The target is an SRPBCC domain-containing protein from Saccharopolyspora. Its binding site combines a helical stretch with neighbouring strands and loops, and mixes nonpolar with charged side chains.

Target sequence: MTVLDVVTDAEELTVTVTAEFAAPVQRVWQVWADRRELARWWGPPDGSTTFEQHDFRPGGQARYRTTRPDGSESRGWWQISAIDEPHRLEFEDGVTVENGVRATCFGVTHVRITLEPAEGRTRMVLLSSFSSVDQLDQMVSAGVAEGLRRKVERIEAVLPA

Starting design, an 85-residue minibinder: SLSKAERKEAERRYLIAKAAFVVAYIKMEGGYENAYRNLYEILAKAVDKFHPELKKELEELKKLAEAKDYDAMLDQAEKIIKAQQ

Folding the sequences together gives this model.
């Protein structure tokens, strides 16, 4: 119901999630803009995620940490390139490997989110863009489409507050 | 232009980095069976082509994948990655 479509496009090098939420655009924008709300859905469902930095502005950075039930820890980052509140957010999304180094080999993904009103609801398009066929193949093999669907579905649980 | 030896070393470093990325991604996002299978395939290629001294460690990784013991599989994968560096 929430997620309407997930499309992988090998010619455009994209994975696109389309969703609708029974909430106004400004409310859906907050689940991206407020670090505490974002932490409730951005990480994996069985992990505990904290955004240690969330400079929500063009040129700003996010840094987040996820701790899983087995005690393992992982770190991710955003580099924000554009904000047109409450309609559009763009950022690079990546992970950090051991030694604190950003994994840029195939781990830098450009993400664009757009929010538009849709007959009393909000339509969200989450567009992930990759720079090569090899990167797209690697991310699809790692489960990016399934992971994005699950993240977006979890937004429903965040909205009633 | 790159020599044959330089191209081989670049491929080795690329496969090791790719495996490290997949481990980090699974830890961050959670894993799916295709992600774990992909991790094994990357490490198998790296070990078979560049690090045959790690074949015993690779066979243990395969056993863990077949048993679907994915937490132990990630630990073993990191061990193999570190041993190649």
């Amino acid at each position: 119901m929430t997620v309407l479509d997930v499309v992988t496009d090998a010619e455009e090098l994209t994975v696109t999630v389309t969703a609708e939420f029974a909430a106004p655009v400004q409310r859906v924008w907050q689940v991206w803009a407020d670090r505490r709300e974002l932490a409730r859905w951005w990480g994996p469902p069985d992990g505990s995620t904290t955004f240690e930095q969330h400079d929500f502005r063009p040129g700003g950075q996010a840094r987040y940490r996820t701790t899983r039930p087995d005690g393992s820890e992982s770190r991710g980052w955003w580099q924000i390139s554009a904000i047109d509140e409450p309609h559009r957010l763009e950022f690079e999304d990546g992970v950090t490997v051991e030694n604190g180094v950003r994994a840029t080999c195939f781990g830098v993904t450009h993400v664009r989110i757009t929010l538009e009103p849709a007959e009393g609801r909000t339509r969200m398009v989450l567009l992930s863009s990759f720079s090569s066929v090899d990167q797209l193949d690697q991310m699809v093999s790692a489960g990016v489409a399934e992971g994005l669907r699950r993240k977006v579905e979890r937004i429903e649980a965040v909205l009633p507050a | 232009s790159l020599s044959k030896a330089e191209r081989k070393e670049a491929e080795r470093r690329y496969l090791i980095a790719k495996a490290a990325f997949v481990v980090a991604y699974i830890k961050m996002e959670g894993g799916y069976e295709n992600a774990y299978r992909n991790l094994y395939e990357i490490l198998a290629k790296a070990v078979d082509k560049f690090h045959p001294e790690l074949k015993k460690e690779l066979e243990e990784l395969k056993k863990l994948a077949e048993a679907k013991d994915y937490d132990a599989m990630l630990d073993q994968a990191e061990k193999i990655i570190k041993a190649q560096q």

All structures and binding outcomes here are computational estimates, and none has been measured. Each candidate mutates the reference, the best design so far. Mutated residues always belong to the binder, and their contact partners to the target.

Problem: K18, in the first helix, touches target F106 and Q138 and forms a salt bridge with D134. Y32, in the following loop, lies against G143, E146, G147 and R150. What do K18->L and Y32->E do?

Solution: Predicted binding is much stronger, and this candidate becomes the reference. In a shifted pose, L18 touches Q138 and E32 forms a salt bridge with target R150. That charge pairing probably helps, though this candidate cannot separate the mutations.

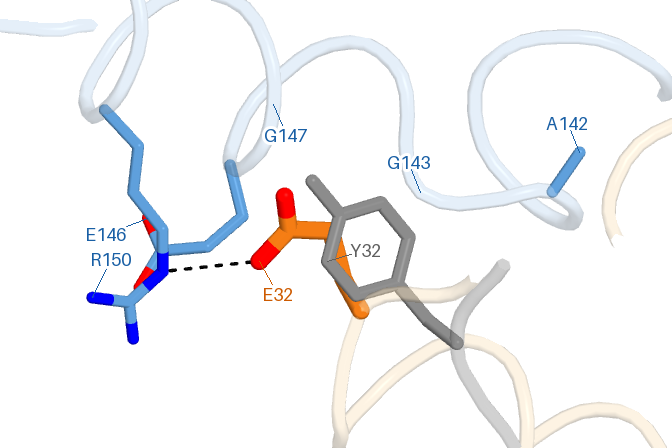
Y32->E, with the old side chain gray, the new one orange, and target residues including E146, G147 and R150 blue. Throughout, dashed lines are the polar contacts of just the one model drawn; the description keeps to bonds found in a majority of the models.

Problem: In the first helix, Y25 rests on target F106, M139, A142 and V144, while E29 grazes P44 and R68. How do Y25->F and E29->F fare?

Solution: The pair ranks lower. F25 keeps the same partners and F29 reaches V95, so the contacts do not explain the decline.

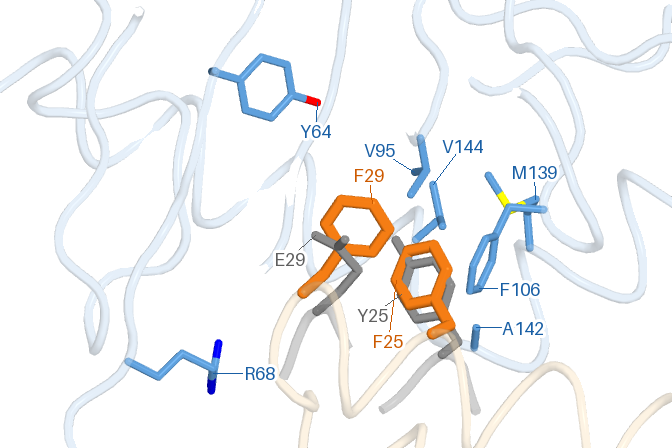
Y25->F and E29->F beside target V95, F106, M139 and V144.

Problem: E32 pairs with target R150 and touches E146 and G147. What follows from the reversal E32->Y?

Solution: The candidate underperforms badly in silico. It adopts a different pose, with Y32 hydrogen-bonding to target R68. With L18 held constant, glutamate is clearly favored, probably for its salt bridge.

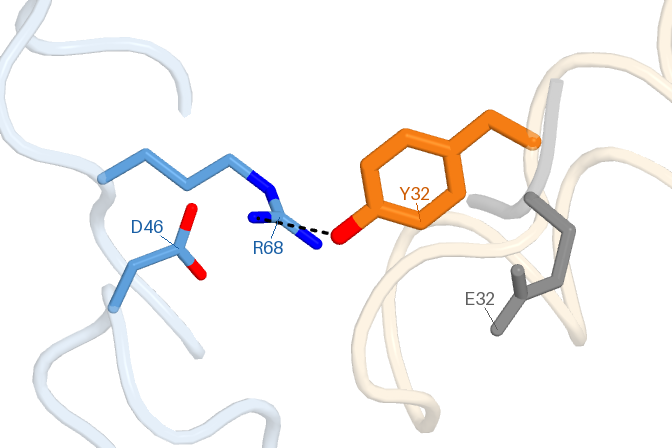
E32->Y near target D46 and R68, with the reference overlaid on the candidate's pose.

Problem: N38, in the second helix, hydrogen-bonds to the backbone of target S141, while E32 pairs with R150. What about E32->D with N38->D?

Solution: By the model, this candidate is far less likely to bind. No reliable pose emerges. Aspartate may be too short at 32, or its charge unwelcome at 38.

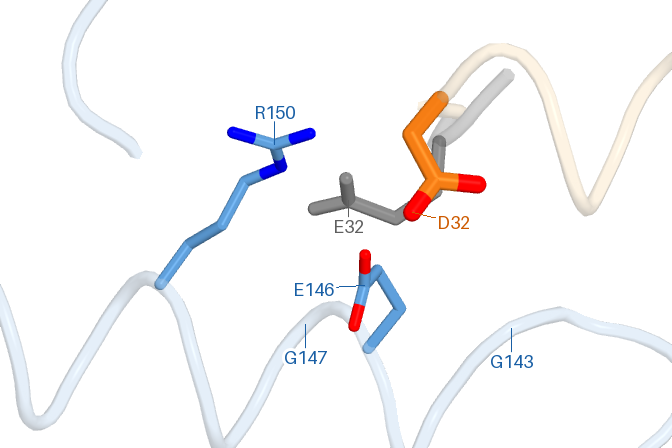
E32->D, placed in the reference pose, near target E146, G147 and R150.

Problem: N34, in the second helix, only brushes target G143 and E146. Does N34->Q matter?

Solution: Predicted binding is essentially unchanged, and the reference stays. Q34 makes no lasting target contact, which suggests a peripheral position.

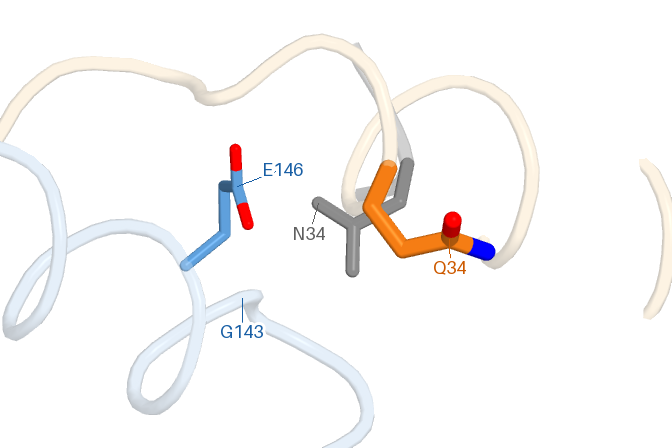
N34->Q beside target G143 and E146.

Problem: F21, in the first helix, nestles among target F106, Q138, M139 and A142. What does adding a hydroxyl through F21->Y do?

Solution: It makes predicted binding much weaker. The pose shifts, Y21 meets V95, A103, F106 and M139, and binder Y14 loses its hydrogen bond to target D137. The hydroxyl may be hard to accommodate in the largely nonpolar original spot.

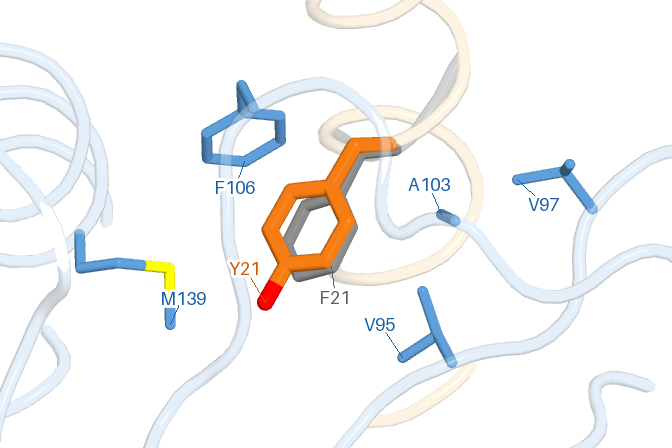
F21->Y near target V95, A103, F106 and M139, with the reference overlaid on the candidate's pose.

Problem: F21->M replaces the same ring, lying against target F106 and M139, with a flexible chain. How does it compare?

Solution: It ranks far lower. In a shifted pose, M21 touches G107, Q135 and M139 but not F106. Nonpolar character alone seems insufficient without the ring's broad face.

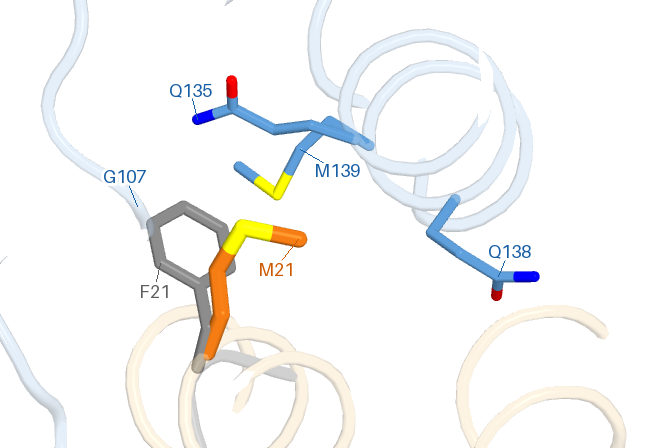
F21->M near target G107, Q135 and M139, with the reference overlaid on the candidate's pose.

Problem: Y25 covers the nonpolar patch around target M139, and E32 pairs with R150. What happens with Y25->N and E32->R?

Solution: Binding becomes far less likely, by the model. The candidate cannot be placed with confidence. Plausibly, asparagine leaves the patch uncovered while arginine repels R150.

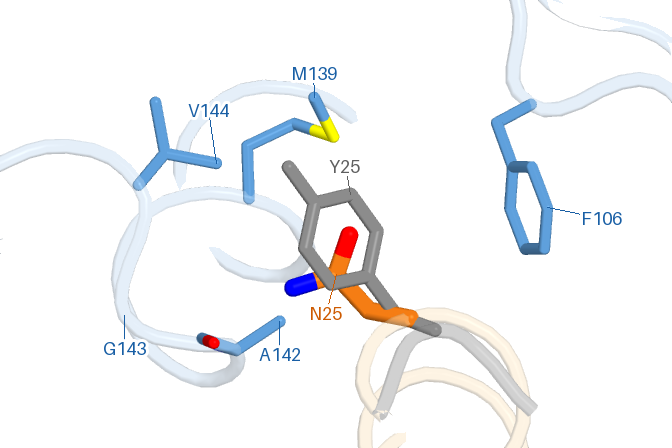
Y25->N, placed in the reference pose, near target F106, M139, A142 and V144.

Problem: Y14, in the first helix, hydrogen-bonds to target D137, and E29 skims P44 and R68. Where do Y14->A and E29->L leave the design?

Solution: Far lower in the ranking. A14 touches F106 and L29 touches K151, while a shift in pose takes binder F21 off target A142. Losing the hydrogen bond may contribute, but either mutation could be responsible.

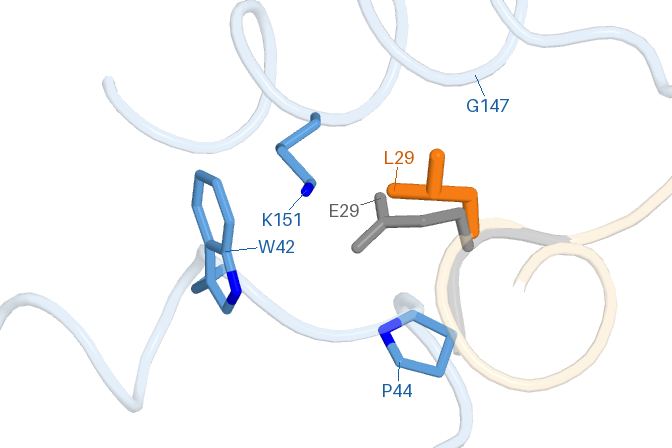
E29->L near target W42, P44 and K151, with the reference overlaid on the candidate's pose.

Problem: E32 offers target R150 a negative charge. What does E32->R do alone?

Solution: Predicted binding is weaker. The binder sits differently, with R32 close to the likewise positive target R68. Loss of the salt bridge is again a likely cause.

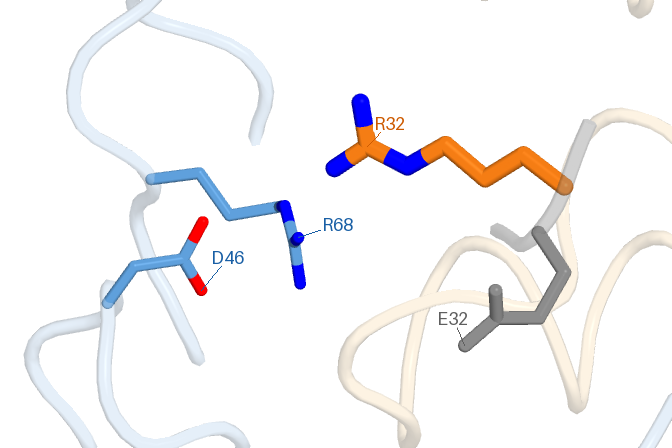
E32->R near target D46 and R68, with the reference overlaid on the candidate's pose.

Problem: E32 engages target R150, and N38 the backbone of S141. How do E32->L and N38->Q perform?

Solution: They underperform by a wide margin in silico. In a different pose, L32 touches G143 and Q38 hydrogen-bonds to the backbone of Q138. Leucine cannot form the salt bridge, which may explain the drop, though Q38 could share the blame.

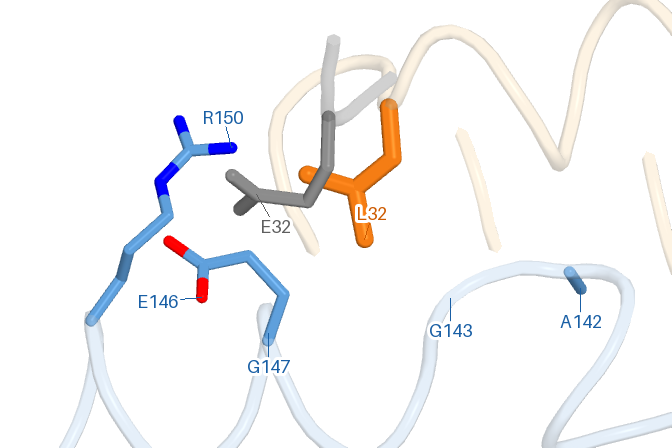
E32->L beside target G143, E146 and R150.

Problem: A17, in the first helix, has no stable target contact, and E29 hardly reaches P44 and R68. What comes of A17->S with E29->M?

Solution: The candidate outperforms the reference in silico and replaces it. S17 has no steady partner either, but M29 settles on target V95, and binder L18 gains contact with D137. Methionine's packing may help, yet it is not tested alone, and F29 also reaches V95 in a lower-ranked candidate.

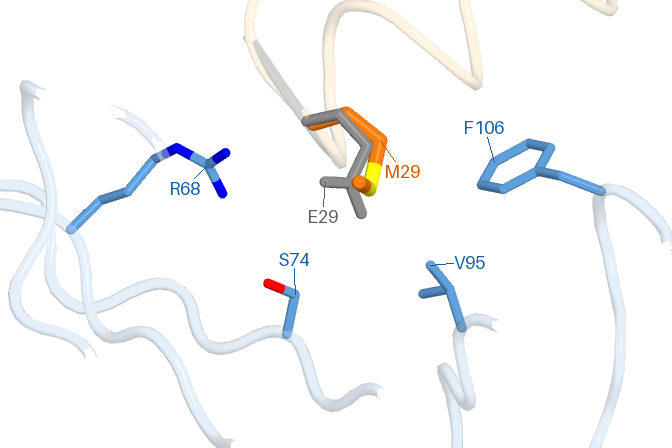
E29->M beside target R68, S74, V95 and F106.

Problem: Y25 lies on target F106, M139, A142 and V144, while I42, in the second helix, grazes S141. What is the effect of Y25->R with I42->M?

Solution: Predicted binding is far weaker. There is no dependable pose to inspect. A charge on the nonpolar patch is a plausible cause, although M42 may contribute.

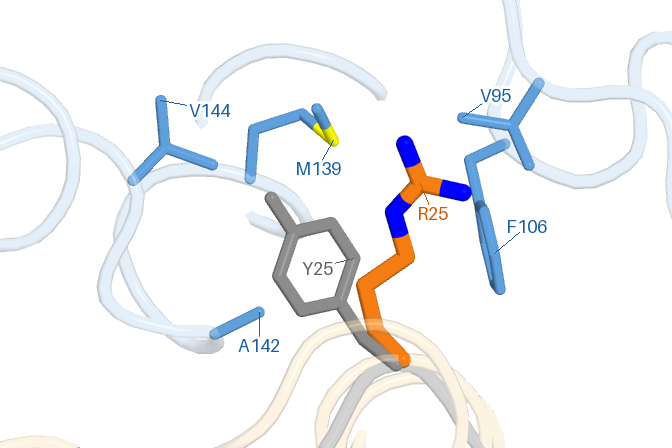
Y25->R, placed in the reference pose, near target F106, M139 and V144.

Problem: M28, late in the first helix, touches target V97 and F106 and makes a backbone hydrogen bond to R68. How does M28->L fare?

Solution: It ranks about level, so the reference keeps methionine. L28 retains only the V97 contact, suggesting that the others are not essential.

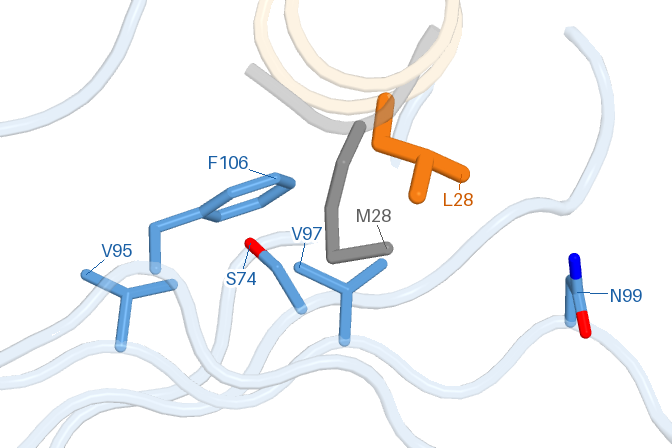
M28->L beside target V95, V97 and F106.

Problem: F21 sits among target F106, Q138, M139 and A142, and A24, a helical turn away, brushes F106. What do F21->W and A24->K bring?

Solution: The model finds binding about equally likely, and neither mutation is kept. W21 preserves those contacts and hydrogen-bonds to Q138 and the backbone of C105, while K24 lies against C105 and F106. A larger ring seems tolerated in this pairing, but extra contacts need not mean a gain.

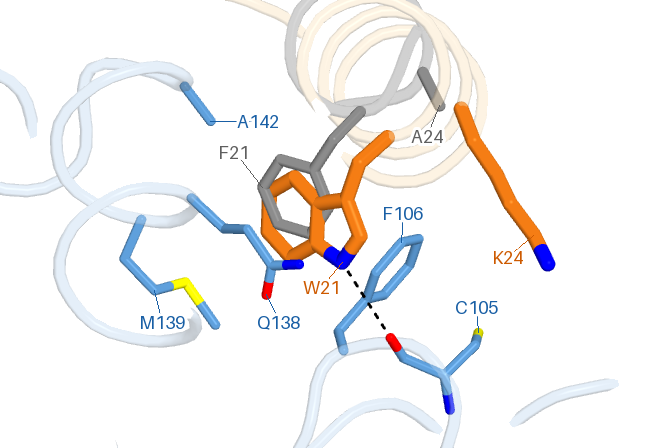
F21->W and A24->K beside target C105, F106, Q138 and M139.

Problem: M28 rests on target V97 and F106, with its backbone bonded to R68. What does M28->I change?

Solution: Predicted binding is stronger, making this the new reference. I28 keeps both nonpolar partners without the hydrogen bond, and binder L18 gains contact with target S141. Isoleucine branches closer to the backbone than leucine and is less flexible than methionine, so it may fit this surface more snugly.

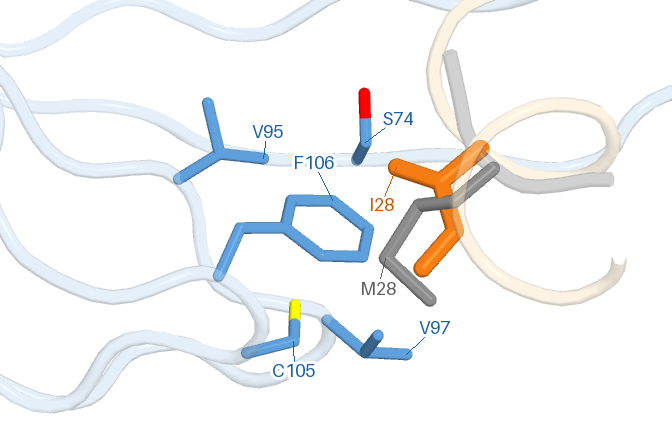
M28->I beside target V95, V97 and F106.

The best design overall carries K18->L, Y32->E, A17->S, E29->M and M28->I. It ranks far higher than the start, and its interface is predicted with confidence.

Final sequence: SLSKAERKEAERRYLISLAAFVVAYIKIMGGEENAYRNLYEILAKAVDKFHPELKKELEELKKLAEAKDYDAMLDQAEKIIKAQQ

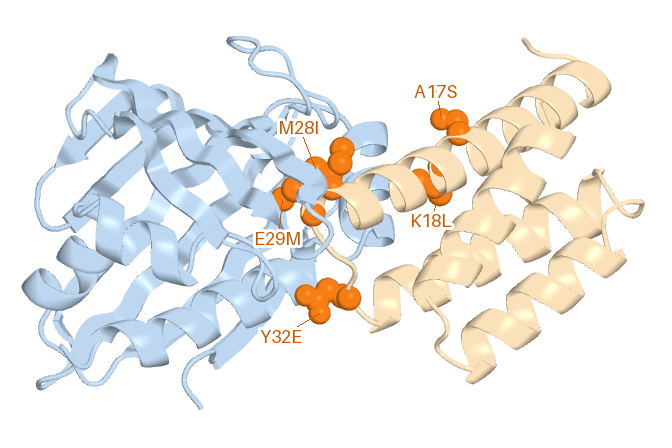
The final complex, with the target pale blue, the binder pale orange, and side chains that differ from the start as orange spheres.

The predictions favor a first helix that lays nonpolar side chains across the target. Binder F21 and Y25 supply rings against target F106, M139 and A142, while binder I28 and M29 extend the cover to target V97 and V95. Binder L18 and V22 lie along the target helix around S141. Polar contacts border this core: glutamate at binder position 32 pairs with target R150, binder Y14 hydrogen-bonds to D137, and binder N38 to the backbone of S141.

The predictions disfavor tyrosine or methionine at binder position 21, and tyrosine or arginine at 32. Candidates replacing Y14, Y25 or N38 also rank lower, though always with a second mutation, so the case for keeping those residues is less direct.